# Shaping a minibinder against an OmpR family response regulator

The starting design is a helical minibinder of 63 residues that lays its second and third helices against the target, a DNA-binding response regulator of the OmpR family. The target sequence may represent just one domain of that protein.

Target: MPETQVKPKVLVADDERVIADTLAIILNQSGFEATAVYSGEKAVETAKTLKPDMLISDVIMTDLNGIDAAIKIRALLPSCKILLFSGQAATADLLDRARVQGHEFEILAKPVHPQDLLARLRS

Starting design: PSREEIARRQEKELIRLAKEIGMSPSSARFVFIQAGPIKEESLEAARQILEVLRKELARKRAQ

Modelled complex:
């Protein structure tokens, strides 16, 4: 990669702190500028100042879920690329409700492998 | 010590910390992928991930 390339800013949201921090480390090593947050509400607040180019968020979070956070962030930053990652069973209803409201999101199944994540971000 | 030995020690320590923290199998597997073959970036990433796990263990013990 060219050394003068501007690094895309990625906001990583997961209430499992080790996962969010690990993803941020990998992204920072891979040509991104990553910031980790640990809740949906903090993701929305941070997006206001960070203005990330991309959001990667877990769906299931206890305060504000990742789908609702993504909807709010999309309203703030229409150009922000959004990738949600989810466990298998609990998220289908939330995704269906968002779709009825006019929101569809790119989903990556957990566990998230770094190579698959990077390929999705670069596409 | 060689880069290969450093990587092996890091992998063993990751496994130990993940067990003490009580990480789910999927979360532990994600972290273990980072303890793969020796490369300059892999050793630095693993070192940073070890520090994340050490901080999480300390946080849980303080609760």
């Amino acid at each position: 990669m060219p050394e003068t390339q501007v690094k895309p800013k990625v906001l990583v949201a997961d209430d499992e702190r080790v996962i969010a921090d690990t993803l941020a480390i990998i992204l920072n090593q891979s040509g991104f500028e990553a910031t980790a947050v640990y809740s949906g509400e903090k993701a929305v607040e941070t997006a206001k100042t960070l203005k990330p180019d991309m959001l990667i968020s877990d769906v299931i979070m206890t305060d504000l879920n990742g789908i609702d956070a993504a909807i709010k962030i999309r309203a703030l930053l229409p150009s922000c690329k959004i990738l949600l990652f989810s466990g298998q069973a609990a998220t289908a209803d939330l995704l269906d409700r968002a779709r009825v409201q006019g929101h569809e999101f790119e989903i990556l199944a957990k566990p998230v492998h770094p190579q698959d994540l990077l390929a999705r971000l670069r596409s | 010590p060689s880069r290969e030995e450093i990587a092996r020690r890091q992998e063993k320590e990751l496994i130990r910390l993940a067990k003490e923290i009580g990480m789910s199998p999927s979360s532990a597997r994600f972290v273990f992928i980072q303890a793969g073959p020796i490369k300059e970036e892999s050793l630095e990433a693993a070192r940073q991930i070890l520090e994340v796990l050490r901080k999480e263990l300390a946080r849980k013990r303080a609760q």

All structures and effects on binding described here are computed predictions, not measurements.

On binder helix 2, S27 hydrogen-bonds to target E16, and F30 rests against target I19, T22 and L23. Binder I33 meets target H113, while Q34 lies against target T22, I26 and P114.

Binder helix 3 follows a target helix: A45 touches target Q29, Q48 touches target I25, and I49 covers target T22 and I25. Binder V52, L53 and E56, together with the loop residue M23, gather around target V18.

## The two contact helices

When V31S+I33A is introduced, the predicted complex is much weaker. In the starting design, which is our template, V31 only grazes target V18 and T22, while I33 leans on target H113. Both mutations remove nonpolar bulk from helix 2, a plausible cost, but the mutant cannot be placed reliably on the target. We keep the template, replacing it only when a mutant outperforms it.

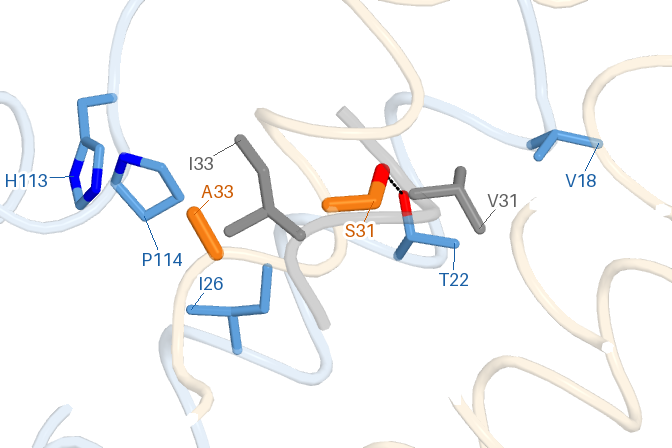
V31S+I33A near target V18, T22 and H113, with old side chains in gray, new ones in orange and target residues in blue. Each close-up shows one of several predicted models, with close polar atoms joined by dashes; the text counts only contacts that most of the models share.

One would expect the E41D+L53K mutant to bind much more weakly than the template. Binder E41 has no lasting contact with the target, whereas L53 sits against target V18. A charged lysine beside that valine is the likelier problem, although the mutations come together and the mutant's binding mode is uncertain.

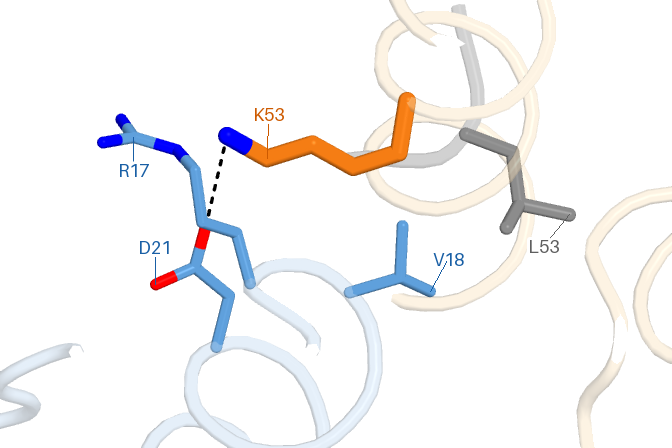
L53K beside target R17, V18 and D21.

In silico, E56T+R59E should lower affinity. Binder E56 touches target V18, and binder R59 lies close to the similarly charged target R17. Reversing that charge looks attractive on paper, yet no dependable arrangement of the complex emerges. The contacts do not tell us which mutation is responsible.

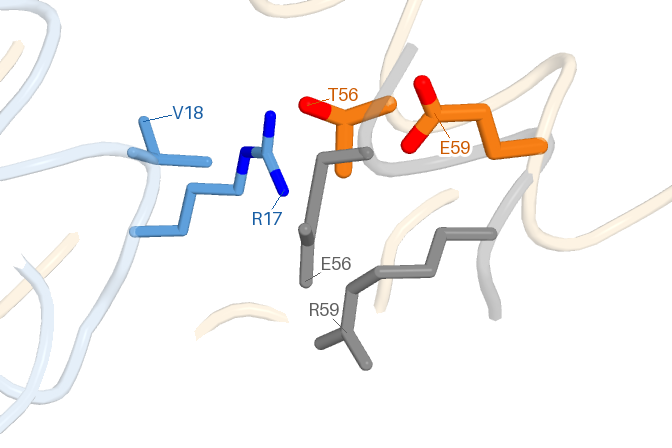
E56T+R59E with target R17 and V18.

Here's the takeaway for F30W: predicted binding holds about steady. The larger ring keeps target I19 and L23, gives up T22, and reaches target F85, K110, P111 and V112. Binder Q34 also picks up target L23. Touching more residues does not by itself make a better interface, and the template keeps F30.

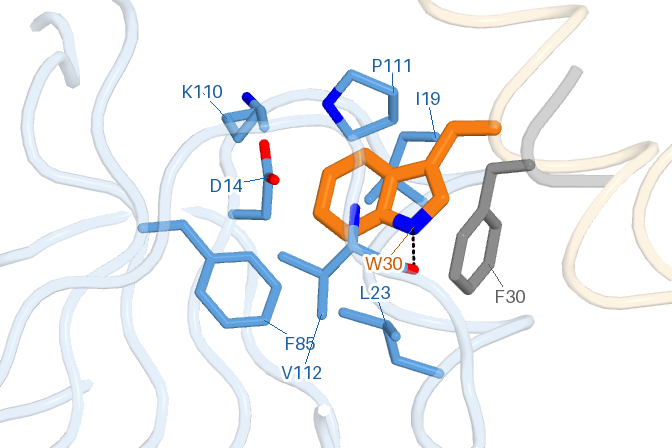
F30W among target I19, L23, F85, K110, P111 and V112.

When Q34M+A35M is introduced, the modelled complex is much tighter. Binder M34 retains target I26 and P114 while letting go of T22, and binder S27 loses its contact with target I19. Position 35 has no stable target contact before or after. Methionine probably suits the nonpolar I26 and P114 better than a polar amide does, but an indirect contribution from M35 cannot be excluded. This mutant becomes the template.

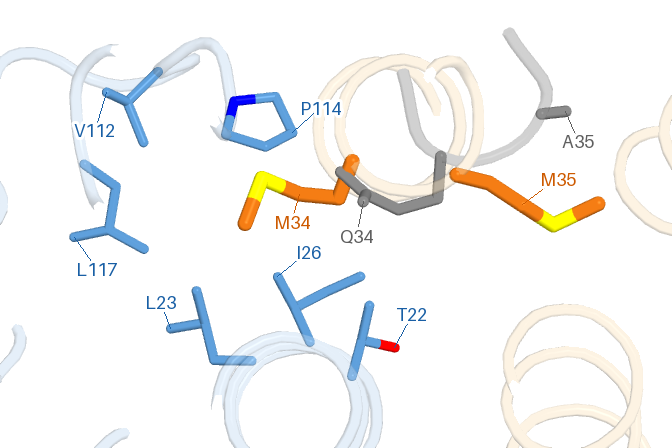
Q34M+A35M near target T22, I26 and P114, with the old binder superimposed on the new pose.

## Helix 3 and the edge of helix 2

One would expect I49G+V52I to bind far more weakly than the new template. Binder I49 normally covers target T22 and I25, and V52 meets target V18 and D21. The mutant has no trustworthy placement. Glycine removes a side chain and tends to destabilize helices, so it is the stronger suspect, though the extra bulk at 52 may also matter.

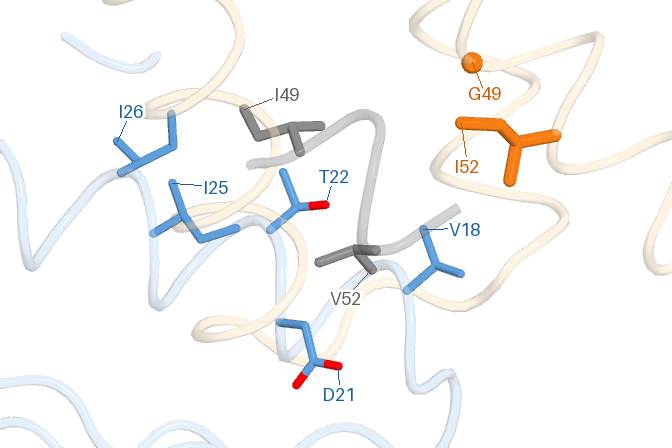
I49G+V52I overlaid on the template's pose, with target V18, D21, T22 and I25.

In silico, I33S+K39I should reduce affinity. In this template, I33 lies against target P111 and H113, whereas serine merely brushes target V112. Neither residue at binder position 39 engages the target consistently. The loss therefore seems to come from uncovering the target loop, although I33S is not tested alone.

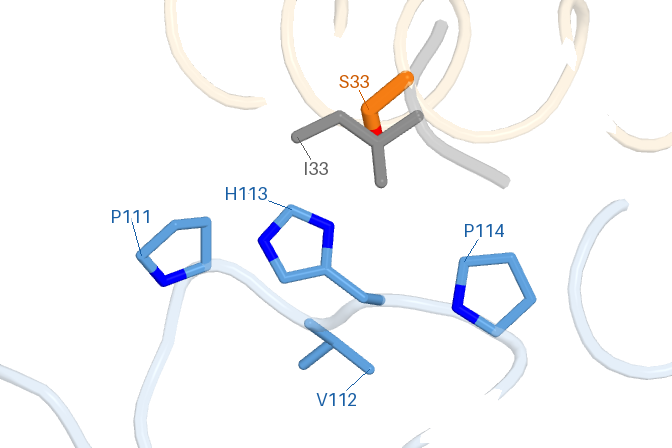
I33S beside target P111, V112, H113 and P114.

The takeaway for I33K+I49Y is that predicted binding deteriorates sharply. Two binder isoleucines go at once, one facing target P111 and H113, the other target T22 and I25. Lysine brings a charge and tyrosine a bulky ring. Either could disturb the fit, and without a reliable model of this complex we cannot separate them.

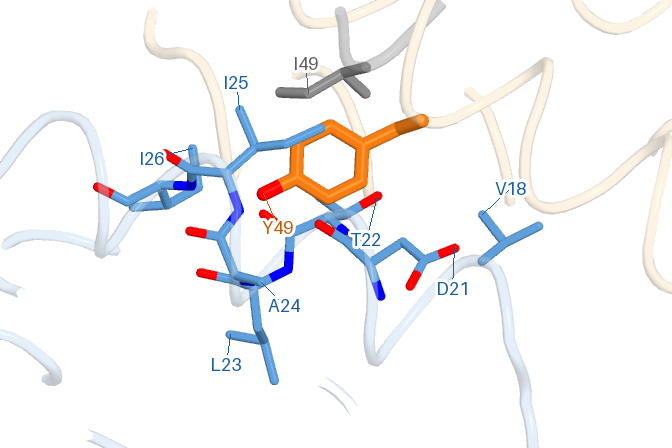
I49Y overlaid on the template's pose, near target T22, I25 and I26.

With R29P+I33V, the computed complex is much weaker. Binder R29 only skims target P111, and proline likewise skims target V112. Valine at 33 loses the hold on target P111 and H113 and scarcely reaches I26 and P114. The whole binder shifts: V52 gains target T22, but F30 leaves target L23, and M34 leaves target I26 and P114. Proline lacks the backbone NH that a helix uses for hydrogen bonding, so distortion of helix 2 may compound the shorter reach of valine.

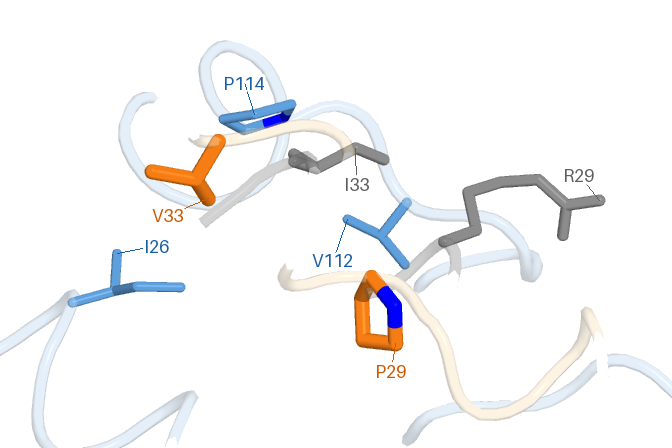
R29P+I33V with target I26, V112 and P114, the old binder laid over the new pose.

One would expect R8E+F30M to bind about as tightly as the template. Binder position 8, on helix 1, makes no persistent target contact with either charge. At 30, methionine keeps target I19, F85 and V112 and trades L23 for P111. A flexible nonpolar chain can apparently stand in for the ring, but neither mutation is carried forward.

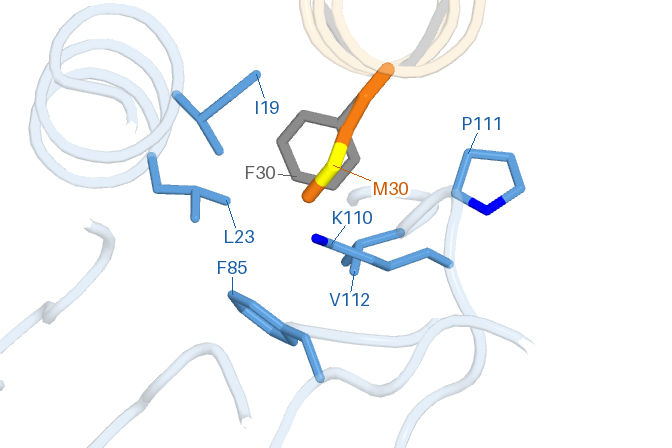
F30M among target I19, L23, F85, P111 and V112.

In silico, I49Y alone should lower affinity greatly. Where isoleucine fits against target T22 and I25, tyrosine leaves the binder without a convincing docked position. This mutation is thus damaging even without I33K, probably because the space between the helices cannot accommodate a long, rigid ring.

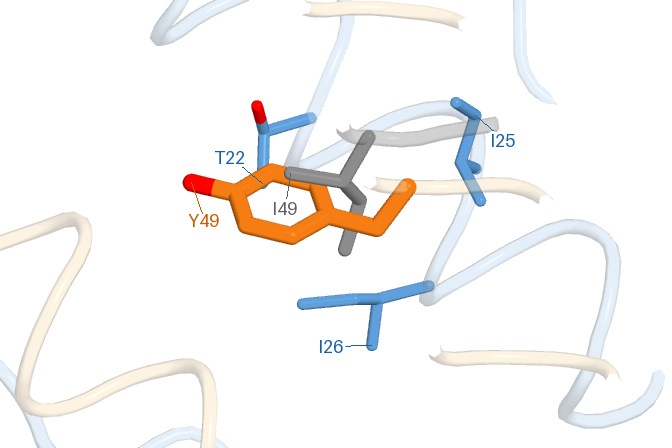
I49Y facing target T22, I25 and I26.

Here's the takeaway for M34R+I49V: modelled binding deteriorates badly. Arginine puts a charge where M34 meets the nonpolar target I26 and P114, and valine shortens the side chain facing target T22 and I25. Both could be costly, but the mutant's placement is too uncertain to read new contacts from it.

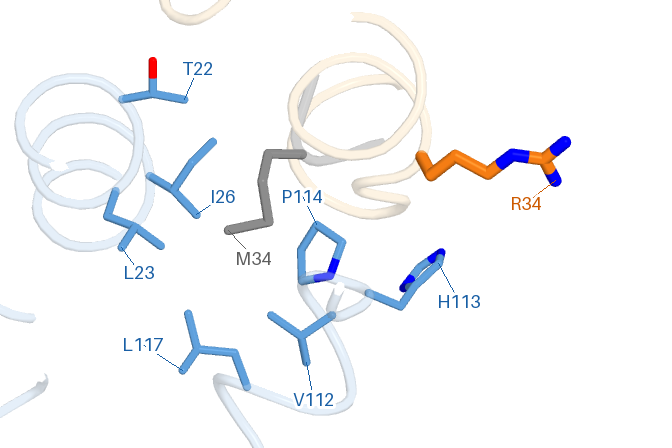
M34R overlaid on the template's pose, near target L23, I26 and P114.

## Around target E16 and V18

When L53F is introduced, the predicted complex is essentially no different in strength. Phenylalanine rests on target V18 as leucine does, and binder M34 gains a contact with target V112. Position 53 seems to accept either nonpolar shape. The template keeps leucine.

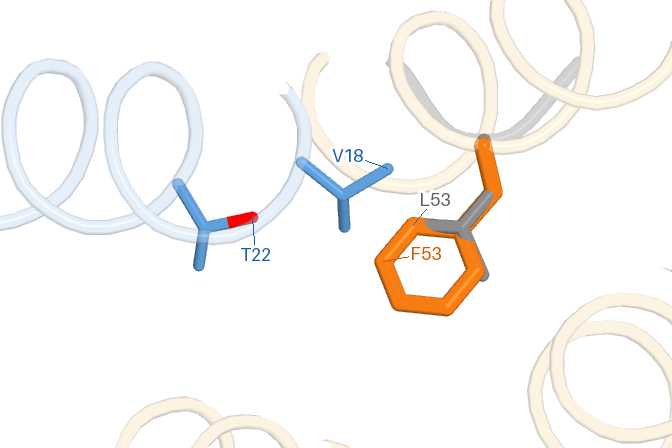
L53F beside target V18 and T22.

One would expect the S27Q mutant to bind much more weakly than the template. The serine hydroxyl forms a hydrogen bond with target E16, whereas glutamine touches E16 without making that bond. Glutamine can donate hydrogen bonds too, so the likely problem is geometry: its longer chain puts the donor out of position.

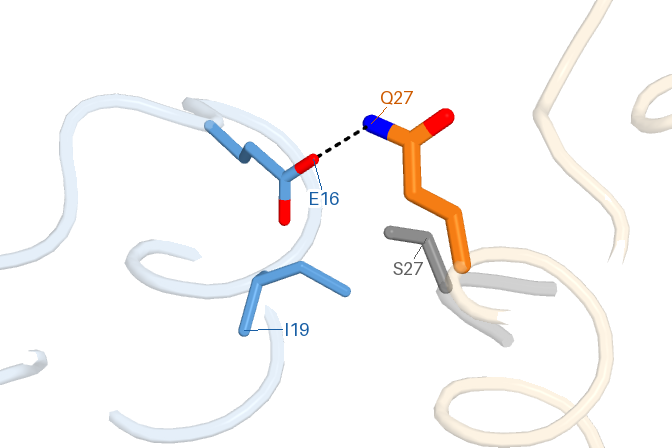
S27Q with target E16 and I19.

## Between the target helix and loop

In silico, M34L should raise affinity. Leucine keeps target I26 and P114 and adds T22 and L23. Elsewhere, binder R59 comes into contact with target R17, while binder F30 loses target L23. Both side chains at 34 are nonpolar and similar in size, which suggests that leucine's branched shape fits this site better. The mutant becomes the template.

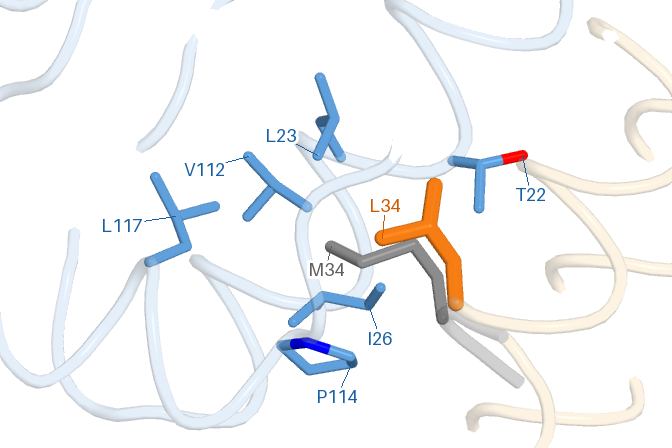
M34L among target T22, L23, I26 and P114.

The takeaway for L34W+S42N is that predicted binding falls steeply. Tryptophan keeps target L23, I26 and P114, loses T22, adds H113 and L117, and hydrogen-bonds to the backbone of target V112. Its neighbours change partners, however: binder F30 loses target K110 and P111, and binder I33 exchanges target P111 for P114. In the binder's loop, N42 loses the faint contact that serine has with target Q29. The big ring may crowd helix 2 away from the target loop, though S42N could share the blame.

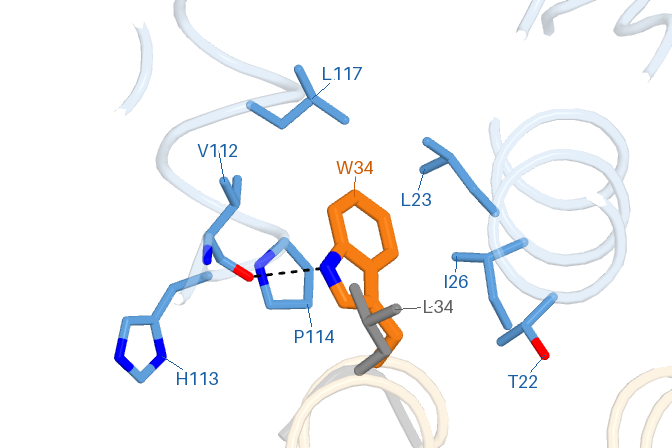
L34W among target L23, I26, V112, H113, P114 and L117.

When F30W+P37Y is introduced, the modelled complex is tighter. Binder W30 keeps phenylalanine's contacts with target I19, K110, P111 and V112, adds L23 and F85, and hydrogen-bonds to the V112 backbone. Binder Y37 keeps proline's contacts with target P114 and Q115 and swaps H113 for I26. Recall that F30W alone is neutral in the starting design. The gain may come from tyrosine, which also removes a proline from helix 2, from a better setting for tryptophan beside L34, or from both. Both mutations are kept.

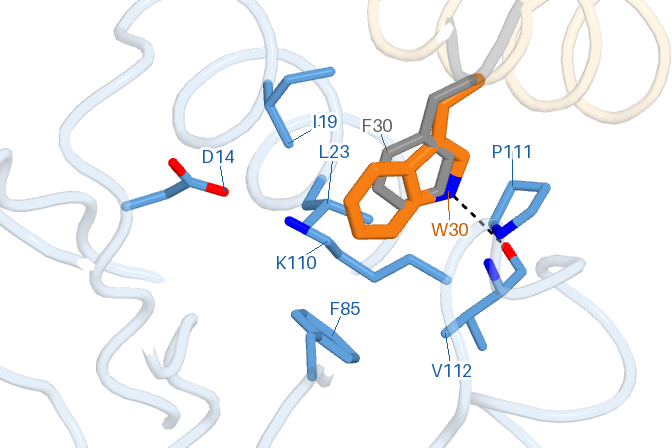
F30W with target I19, L23, F85, K110, P111 and V112.

## The interface as a whole

The best design carries F30W+Q34L+A35M+P37Y and is predicted to bind far better than the starting design, with a confidently modelled interface.

Final design: PSREEIARRQEKELIRLAKEIGMSPSSARWVFILMGYIKEESLEAARQILEVLRKELARKRAQ

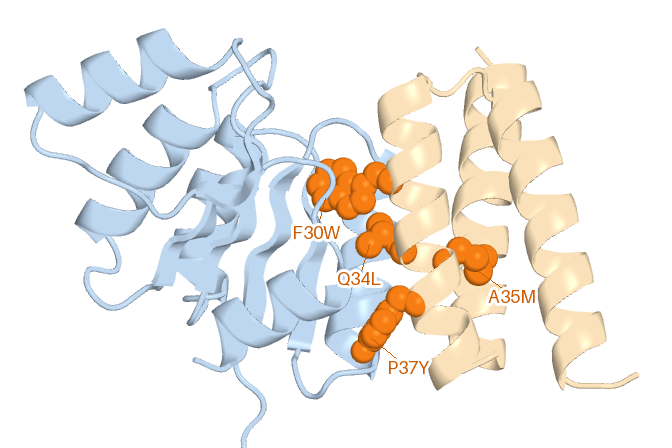
The final complex, with the target in pale blue, the binder in pale orange and the side chains that differ from the start as orange spheres.

The predictions favor a binder whose helix 2 fills the largely nonpolar surface between target I19, L23 and I26 and the stretch from K110 to P114. Leucine does best among the residues tried at binder position 34. Position 30 accepts several sizeable nonpolar side chains, with tryptophan favored when paired with tyrosine at 37. Isoleucine at 33 covers the target loop, and every mutant replacing it fares worse, though each carries a second mutation. At 27, the predictions prefer the short serine that hydrogen-bonds to target E16.

On binder helix 3, they favor isoleucine at 49, against target T22 and I25, and leucine or phenylalanine at 53, against target V18. The clearest things to avoid are tyrosine at 49 and glutamine at 27. With less certainty, the paired mutations also argue against shrinking 33 or 49, placing a positive charge at 33, 34 or 53, putting proline at 29, and enlarging 34 to tryptophan.